# Tuning a nanobody against HycH

HycH is a maturation protein for the bacterial formate hydrogenlyase complex. The site considered here is a helical surface toward the end of its chain.

Target sequence: MSEKVVFSQLSRKFIDENDATPAEAQQVVYYSLAIGHHLGVIDCLEAALTCPWDEYLAWIATLEAGSEARRKMEGVPKYGEIVIDINHVPMLANAFDKARAAQTSQQQEWSTMLLSMLHDIHQENAIYLMVRRLRD

Starting nanobody: QVQLVETGGGLVQAGGSLRLSCATSGFALRYSDTGWYRQAPGKERELVASIRPLRRPKYADSVKGRFTISRDNAKNTISLEMNSLKPDDTAVYYCNIVTFYEFFKENWGQGTQVTVSS

Residues are numbered sequentially along each chain, without an antibody numbering scheme. All structures and binding effects here are computed and would need experiments to confirm them. Each step mutates the current lead, the best design so far, which at first is the starting nanobody.

## Step 1: Tyr101 to Ala, Phe104 to Leu

The nanobody gets alanine in place of Tyr101 and leucine in place of Phe104, both in its CDR3 loop. The starting design has no reliable pose, so the old residues' contacts are unknown.

What the pair does, basically, is reduce predicted binding, and it is dropped. The variant has no reliable pose either, though losing two aromatic rings may cost useful packing surface.

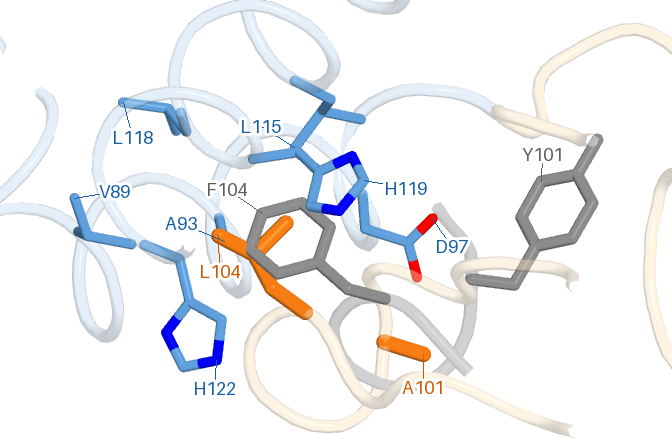
Leu104 and Ala101 (orange, old side chains gray) with target residues (blue) including Val89, Asp97, Leu115 and His119. Throughout, dashed lines are the polar contacts of just the one model drawn; the text goes by what most predictions agree on, which may be fewer bonds.

## Step 2: Arg55 to Lys, Phe100 to Tyr, Phe103 to Tyr

CDR2 takes lysine in place of Arg55, and CDR3 takes tyrosine in place of both Phe100 and Phe103. None has known contacts.

The computed call on binding is neutral, so the lead stays. The pose remains uncertain, but preserving the charge and both rings plausibly changes little.

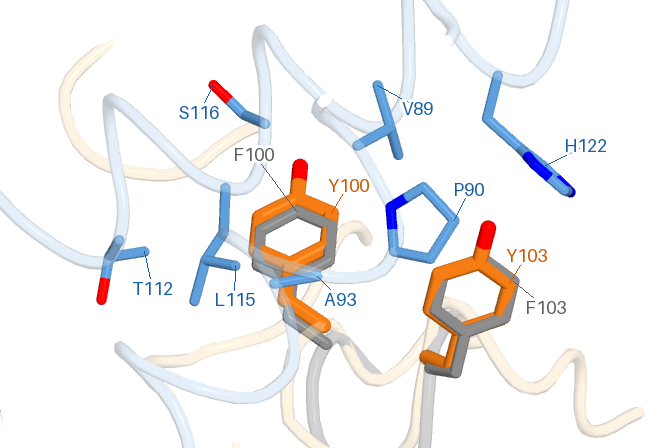
Tyr103 and Tyr100 with target Pro90, Ala93, Leu115 and Ser116.

## Step 3: Asp33 to Gly, Tyr101 to Glu

Glycine goes in place of Asp33 in CDR1, and glutamate in place of Tyr101, again without known contacts.

With these mutations, predicted affinity slips, and neither is kept. No dependable pose emerges to explain why.

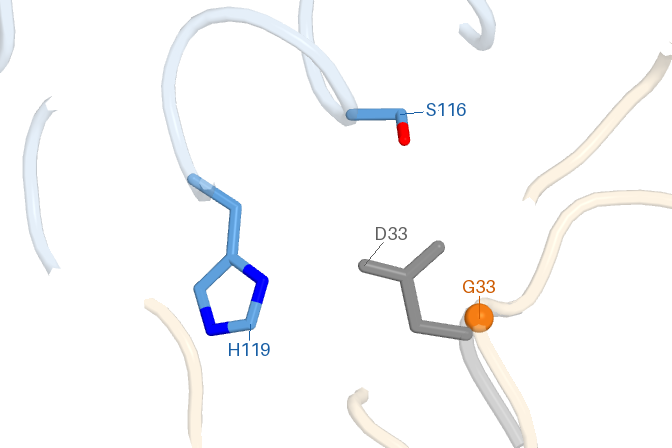
Gly33 with target Ser116 and His119.

## Step 4: Tyr31 to Ile, Leu54 to Phe, Phe103 to Tyr

Each loop changes: isoleucine in place of Tyr31, phenylalanine in place of Leu54 and tyrosine in place of Phe103. The old residues' partners are unknown.

The effect is to boost predicted binding, and all three enter the current lead. A credible pose appears, with Ile31 against target Thr112, Phe54 against target Glu109, Thr112 and Met113, and Tyr103 against target Pro90 and Ala93. Packing from all three loops probably settles the nanobody, though no mutation can be credited alone.

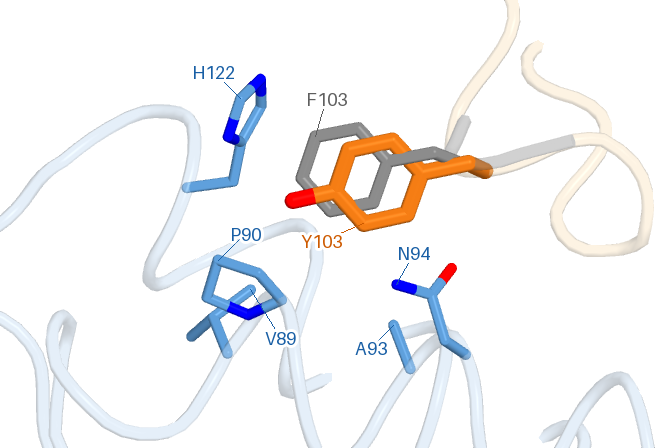
Tyr103 with target Val89, Pro90, Ala93 and His122.

## Step 5: Asp33 to Glu, Phe100 to Arg

Next come glutamate in place of Asp33 and arginine in place of Phe100. Asp33 hydrogen-bonds to target Ser116 and His119, close to the target's similarly charged Asp120. Phe100 rests on target Thr112, Leu115, Ser116 and His119.

The predicted verdict is strongly unfavorable, and the lead stands. The pose becomes uncertain. Arginine likely suits the ring's packing site poorly, while glutamate retains the negative charge.

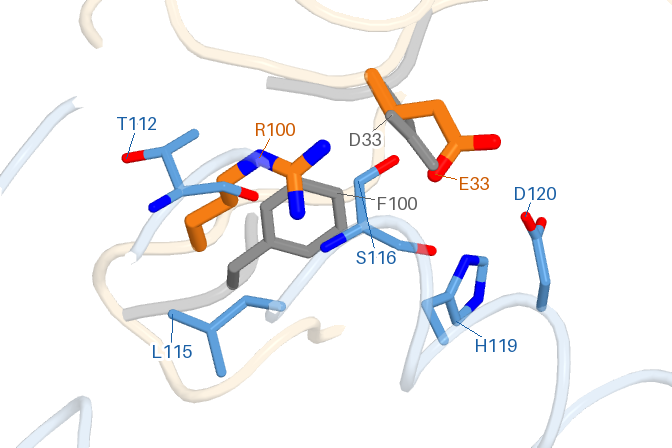
Arg100 and Glu33, overlaid on the earlier pose, with target Leu115, Ser116, His119 and Asp120.

## Step 6: Phe54 to Leu, Phe100 to Tyr, Tyr101 to Thr

This step puts leucine in place of Phe54, tyrosine in place of Phe100 and threonine in place of Tyr101. Phe54 covers the target's Met113 patch and Phe100 its Leu115 patch. Tyr101 leans on target Arg100 and hydrogen-bonds to target Thr112.

Modelled affinity falls sharply, and the set is discarded. With no reliable pose to inspect, the two lost rings are likelier culprits than the hydroxyl added at 100.

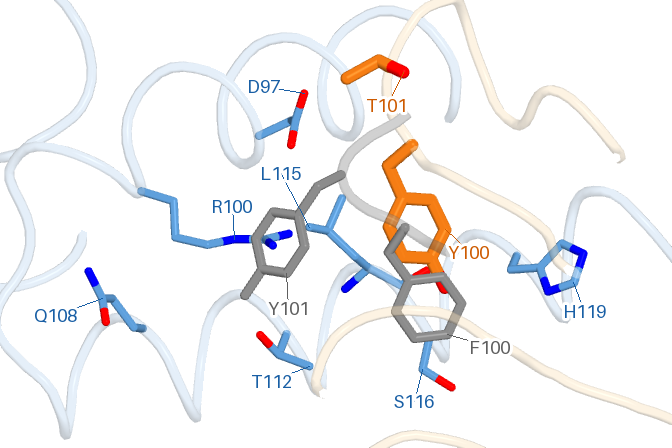
Tyr100 and Thr101 with target Arg100, Thr112, Leu115 and His119.

## Step 7: Phe54 to Leu, Phe100 to Met, Tyr103 to Ser

Here we have leucine in place of Phe54, methionine in place of Phe100 and serine in place of Tyr103. The old rings sit on target residues including Met113, Leu115 and Pro90, respectively.

What this does is greatly reduce predicted binding, so the lead is unchanged. The model can no longer place the nanobody firmly. Leucine and methionine are hydrophobic, but may not replace a ring's broad, flat face.

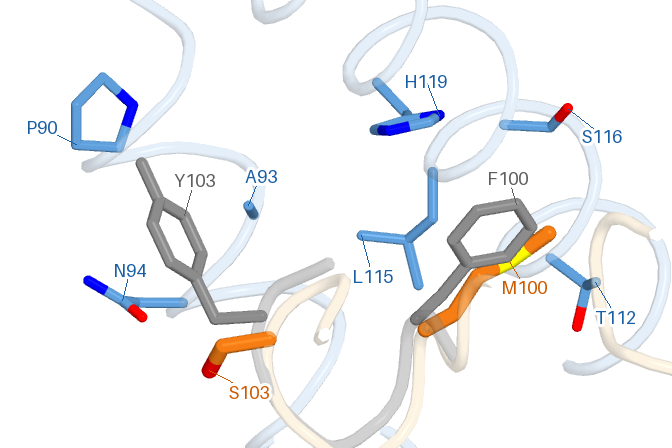
Met100 and Ser103, overlaid on the earlier pose, with target Pro90, Ala93, Leu115 and His119.

## Step 8: Asp33 to Ser, Arg55 to His

The mutations are serine in place of Asp33 and histidine in place of Arg55. Asp33 hydrogen-bonds to target Ser116 and His119 near target Asp120, while Arg55 only grazes target Ala48 and Met113.

The computed call is strongly favorable, and both join the current lead. Ser33 makes no lasting contact, and His55 hydrogen-bonds to target Asp120. The nanobody's Arg52 trades its hydrogen bonds to target Ser116 for bonds to His119 and Gln123. Relieving repulsion with target Asp120 may outweigh losing aspartate's hydrogen bonds, though the histidine could contribute too.

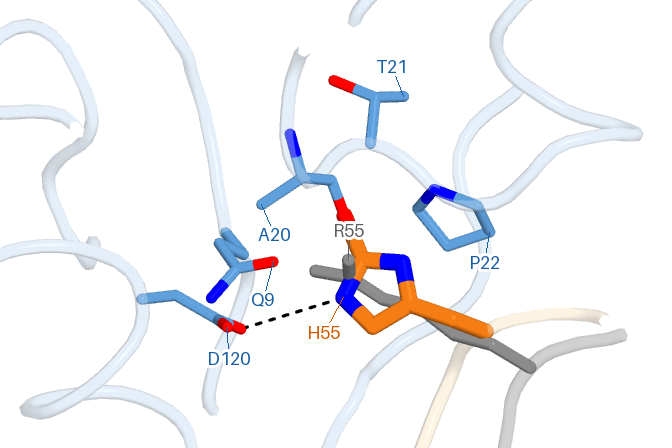
His55, with the old binder overlaid on the new pose, and target Gln9, Thr21 and Asp120.

## Step 9: Phe54 to Ile, Tyr101 to Trp, Phe104 to Ile

The nanobody receives isoleucine in place of both Phe54 and Phe104, and tryptophan in place of Tyr101. Phe54 now touches target Ala48, Met113 and Met117, and Phe104 touches target Val89, Leu118, His119 and His122. Tyr101 packs against target Asp97, Arg100 and Leu115 and hydrogen-bonds to target Thr112.

Predicted affinity drops steeply, and nothing carries forward. No clear pose survives. Isoleucine may underfill both patches, while tryptophan is bulkier than tyrosine and lacks its hydroxyl.

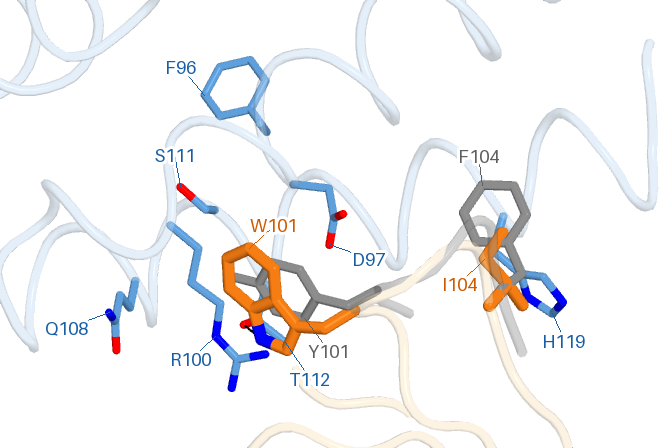
Trp101 and Ile104 with target Asp97, Arg100, Thr112 and His119.

## Step 10: Ile31 to Leu, Arg52 to Lys, Tyr103 to Glu

Leucine goes in place of Ile31, lysine in place of Arg52 and glutamate in place of Tyr103. Ile31 touches target Glu109 and Thr112, and Tyr103 touches target Pro90, Ala93 and His122. Arg52 forms a salt bridge with target Asp120 alongside its hydrogen bonds.

Together they cut predicted binding heavily and are dropped. The pose is unresolved. Lysine offers fewer hydrogen-bond donors than arginine, and glutamate probably suits the largely nonpolar patch poorly.

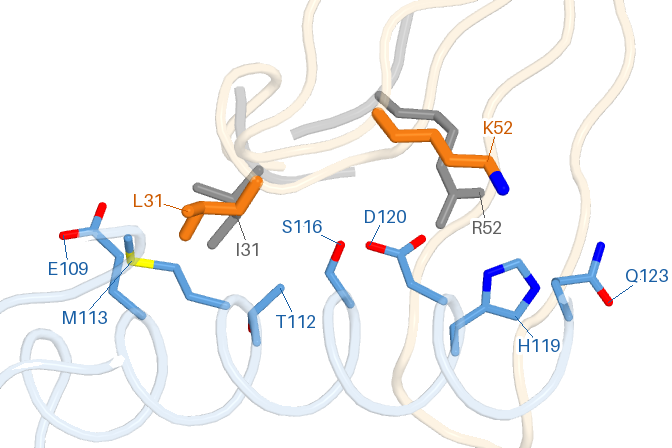
Lys52 and Leu31 with target Glu109, Thr112, Asp120 and Gln123.

## Step 11: Arg52 to Met, Tyr103 to Ser

Now it is methionine in place of Arg52, the partner of target Asp120, and serine in place of Tyr103, which covers target Pro90 and Ala93.

The prediction is very unfavorable, and the lead holds. No convincing pose remains. Methionine cannot form a salt bridge and serine offers little packing surface, so either could be responsible.

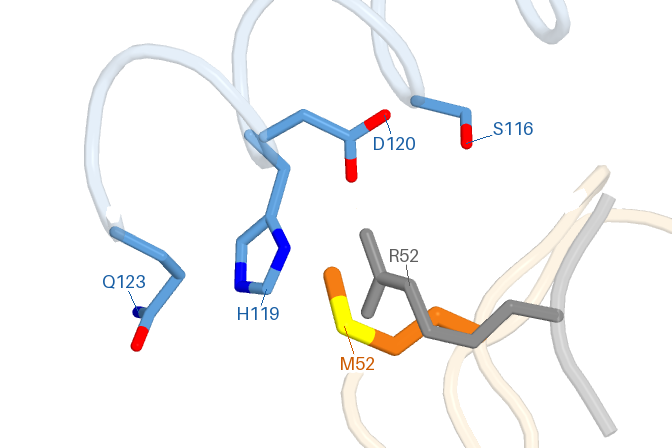
Met52 with target Ser116, His119, Asp120 and Gln123.

## Step 12: Ser33 to Leu, Arg56 to Ser, Phe100 to Tyr

This variant has leucine in place of Ser33, serine in place of CDR2's Arg56 and tyrosine in place of Phe100. Of these, only Phe100 makes steady contact, with target Leu115, Ser116 and His119.

Modelled affinity climbs markedly, and all three are adopted into the current lead. Tyr100 keeps the same partners, Leu33 brushes target His119, and Ser56 makes no steady contact. Nearby, the nanobody's Arg52 shifts from target His119 back to Ser116, its Pro53 regains target Thr112, and its Arg30 loses a salt bridge to target Glu109. The loops may seat better, but the contacts do not clearly explain so large a gain.

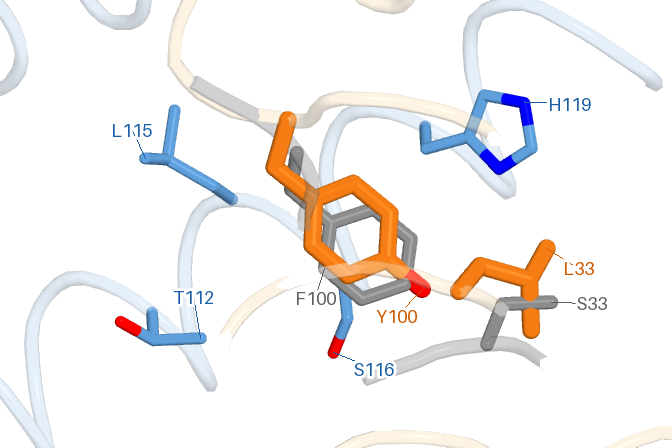
Tyr100 and Leu33 with target Thr112, Leu115, Ser116 and His119.

## Step 13: Phe54 to Trp, Tyr103 to Ala

Tryptophan goes in place of Phe54, which lies on target Glu109, Thr112 and Met113. Alanine goes in place of Tyr103, which spans target Val89, Pro90, Ala93 and His122.

The result is much weaker predicted binding, and the pair is set aside. Trp54 keeps the same partners, whereas Ala103 loses steady contact with the target. That points toward the missing tyrosine, without clearing tryptophan.

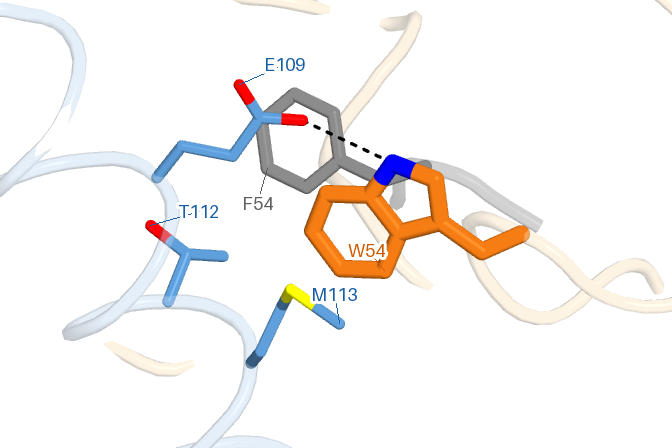
Trp54 with target Glu109, Thr112 and Met113.

## Step 14: Leu33 to Tyr, Val98 to Leu, Tyr100 to Asp

The nanobody takes tyrosine in place of Leu33, leucine in place of CDR3's Val98 and aspartate in place of Tyr100. All three old residues meet target His119, Leu33 only lightly.

The computed call is heavily unfavorable, leaving the lead as it is. The pose is no longer trustworthy. Aspartate puts charge where a ring packed, and the two larger side chains may crowd the target histidine.

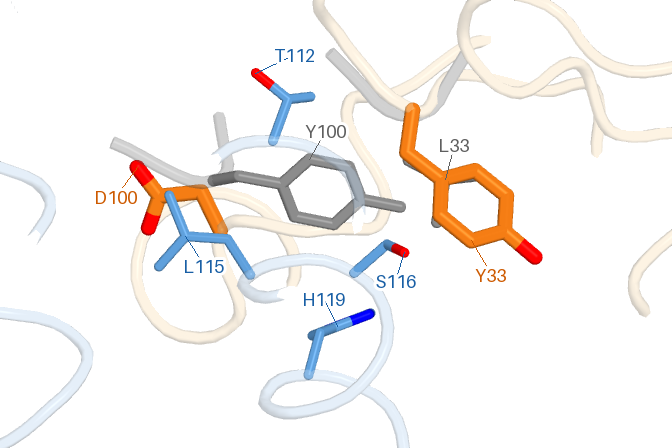
Asp100 and Tyr33, overlaid on the earlier pose, with target Leu115, Ser116 and His119.

## Step 15: Val98 to Tyr, Tyr100 to Gln, Tyr101 to Thr

CDR3 gets tyrosine in place of Val98, glutamine in place of Tyr100 and threonine in place of Tyr101. Val98 and Tyr100 meet target His119. Tyr101 packs against target Asp97, Arg100, Thr112 and Leu115, and hydrogen-bonds to target Gln108 and Thr112.

Expected affinity plunges, and the mutations are not kept. Again there is no dependable pose. Threonine probably cannot reach tyrosine's partners, and a ring at 98 seems unable to compensate for the two removed.

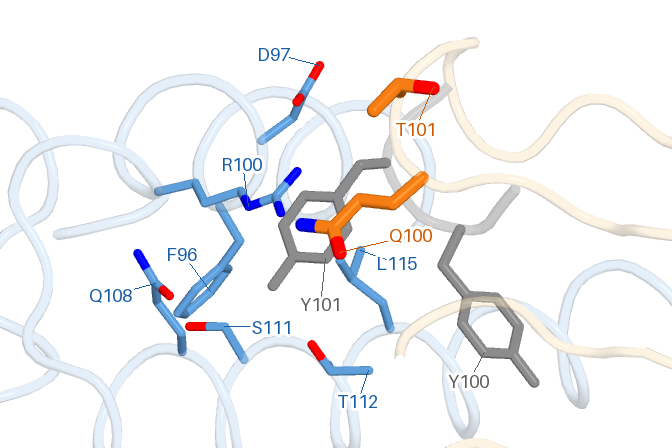
Thr101 and Gln100, overlaid on the earlier pose, with target Asp97, Arg100, Thr112 and Leu115.

## The resulting design

The best design comes from step 12, with a confidently modelled interface and far better predicted binding than the start. Its mutations are Ile31, Leu33, Phe54, His55, Ser56, Tyr100 and Tyr103.

Final nanobody: QVQLVETGGGLVQAGGSLRLSCATSGFALRISLTGWYRQAPGKERELVASIRPFHSPKYADSVKGRFTISRDNAKNTISLEMNSLKPDDTAVYYCNIVTYYEYFKENWGQGTQVTVSS

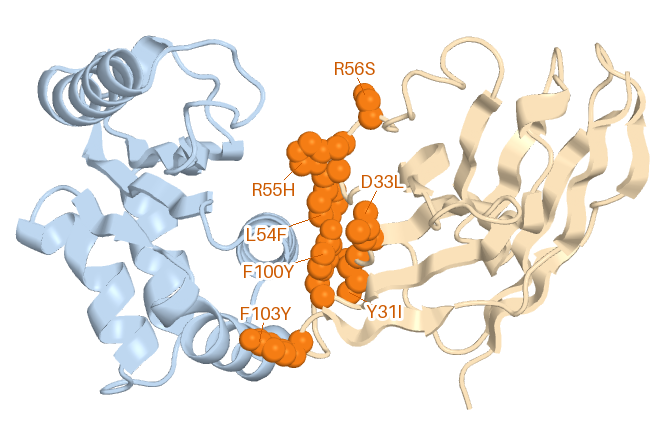
The final complex, with HycH pale blue, the nanobody pale orange and mutated side chains as orange spheres.

## What HycH wants from a binder

The predictions favor aromatic rings spread across these helices. In the nanobody, that means phenylalanine at 54 over target Met113, tyrosine or phenylalanine at 100 over target Leu115 and His119, and tyrosine at 101 for both packing and hydrogen bonds around target Thr112. Tyr103 covers target Pro90 and Ala93, and Phe104 covers target Val89 and Leu118.

They also favor the nanobody's Arg52 as a polar anchor to target Ser116 and Asp120, with its compact Ile31, Pro53 and Val98 filling in around target Thr112 and His119.

The modelled results argue against an acid at nanobody position 33, replacing Arg52, or exchanging the interface rings for small, aliphatic or charged side chains. Since every step combines mutations, these preferences are inferences from the overall pattern.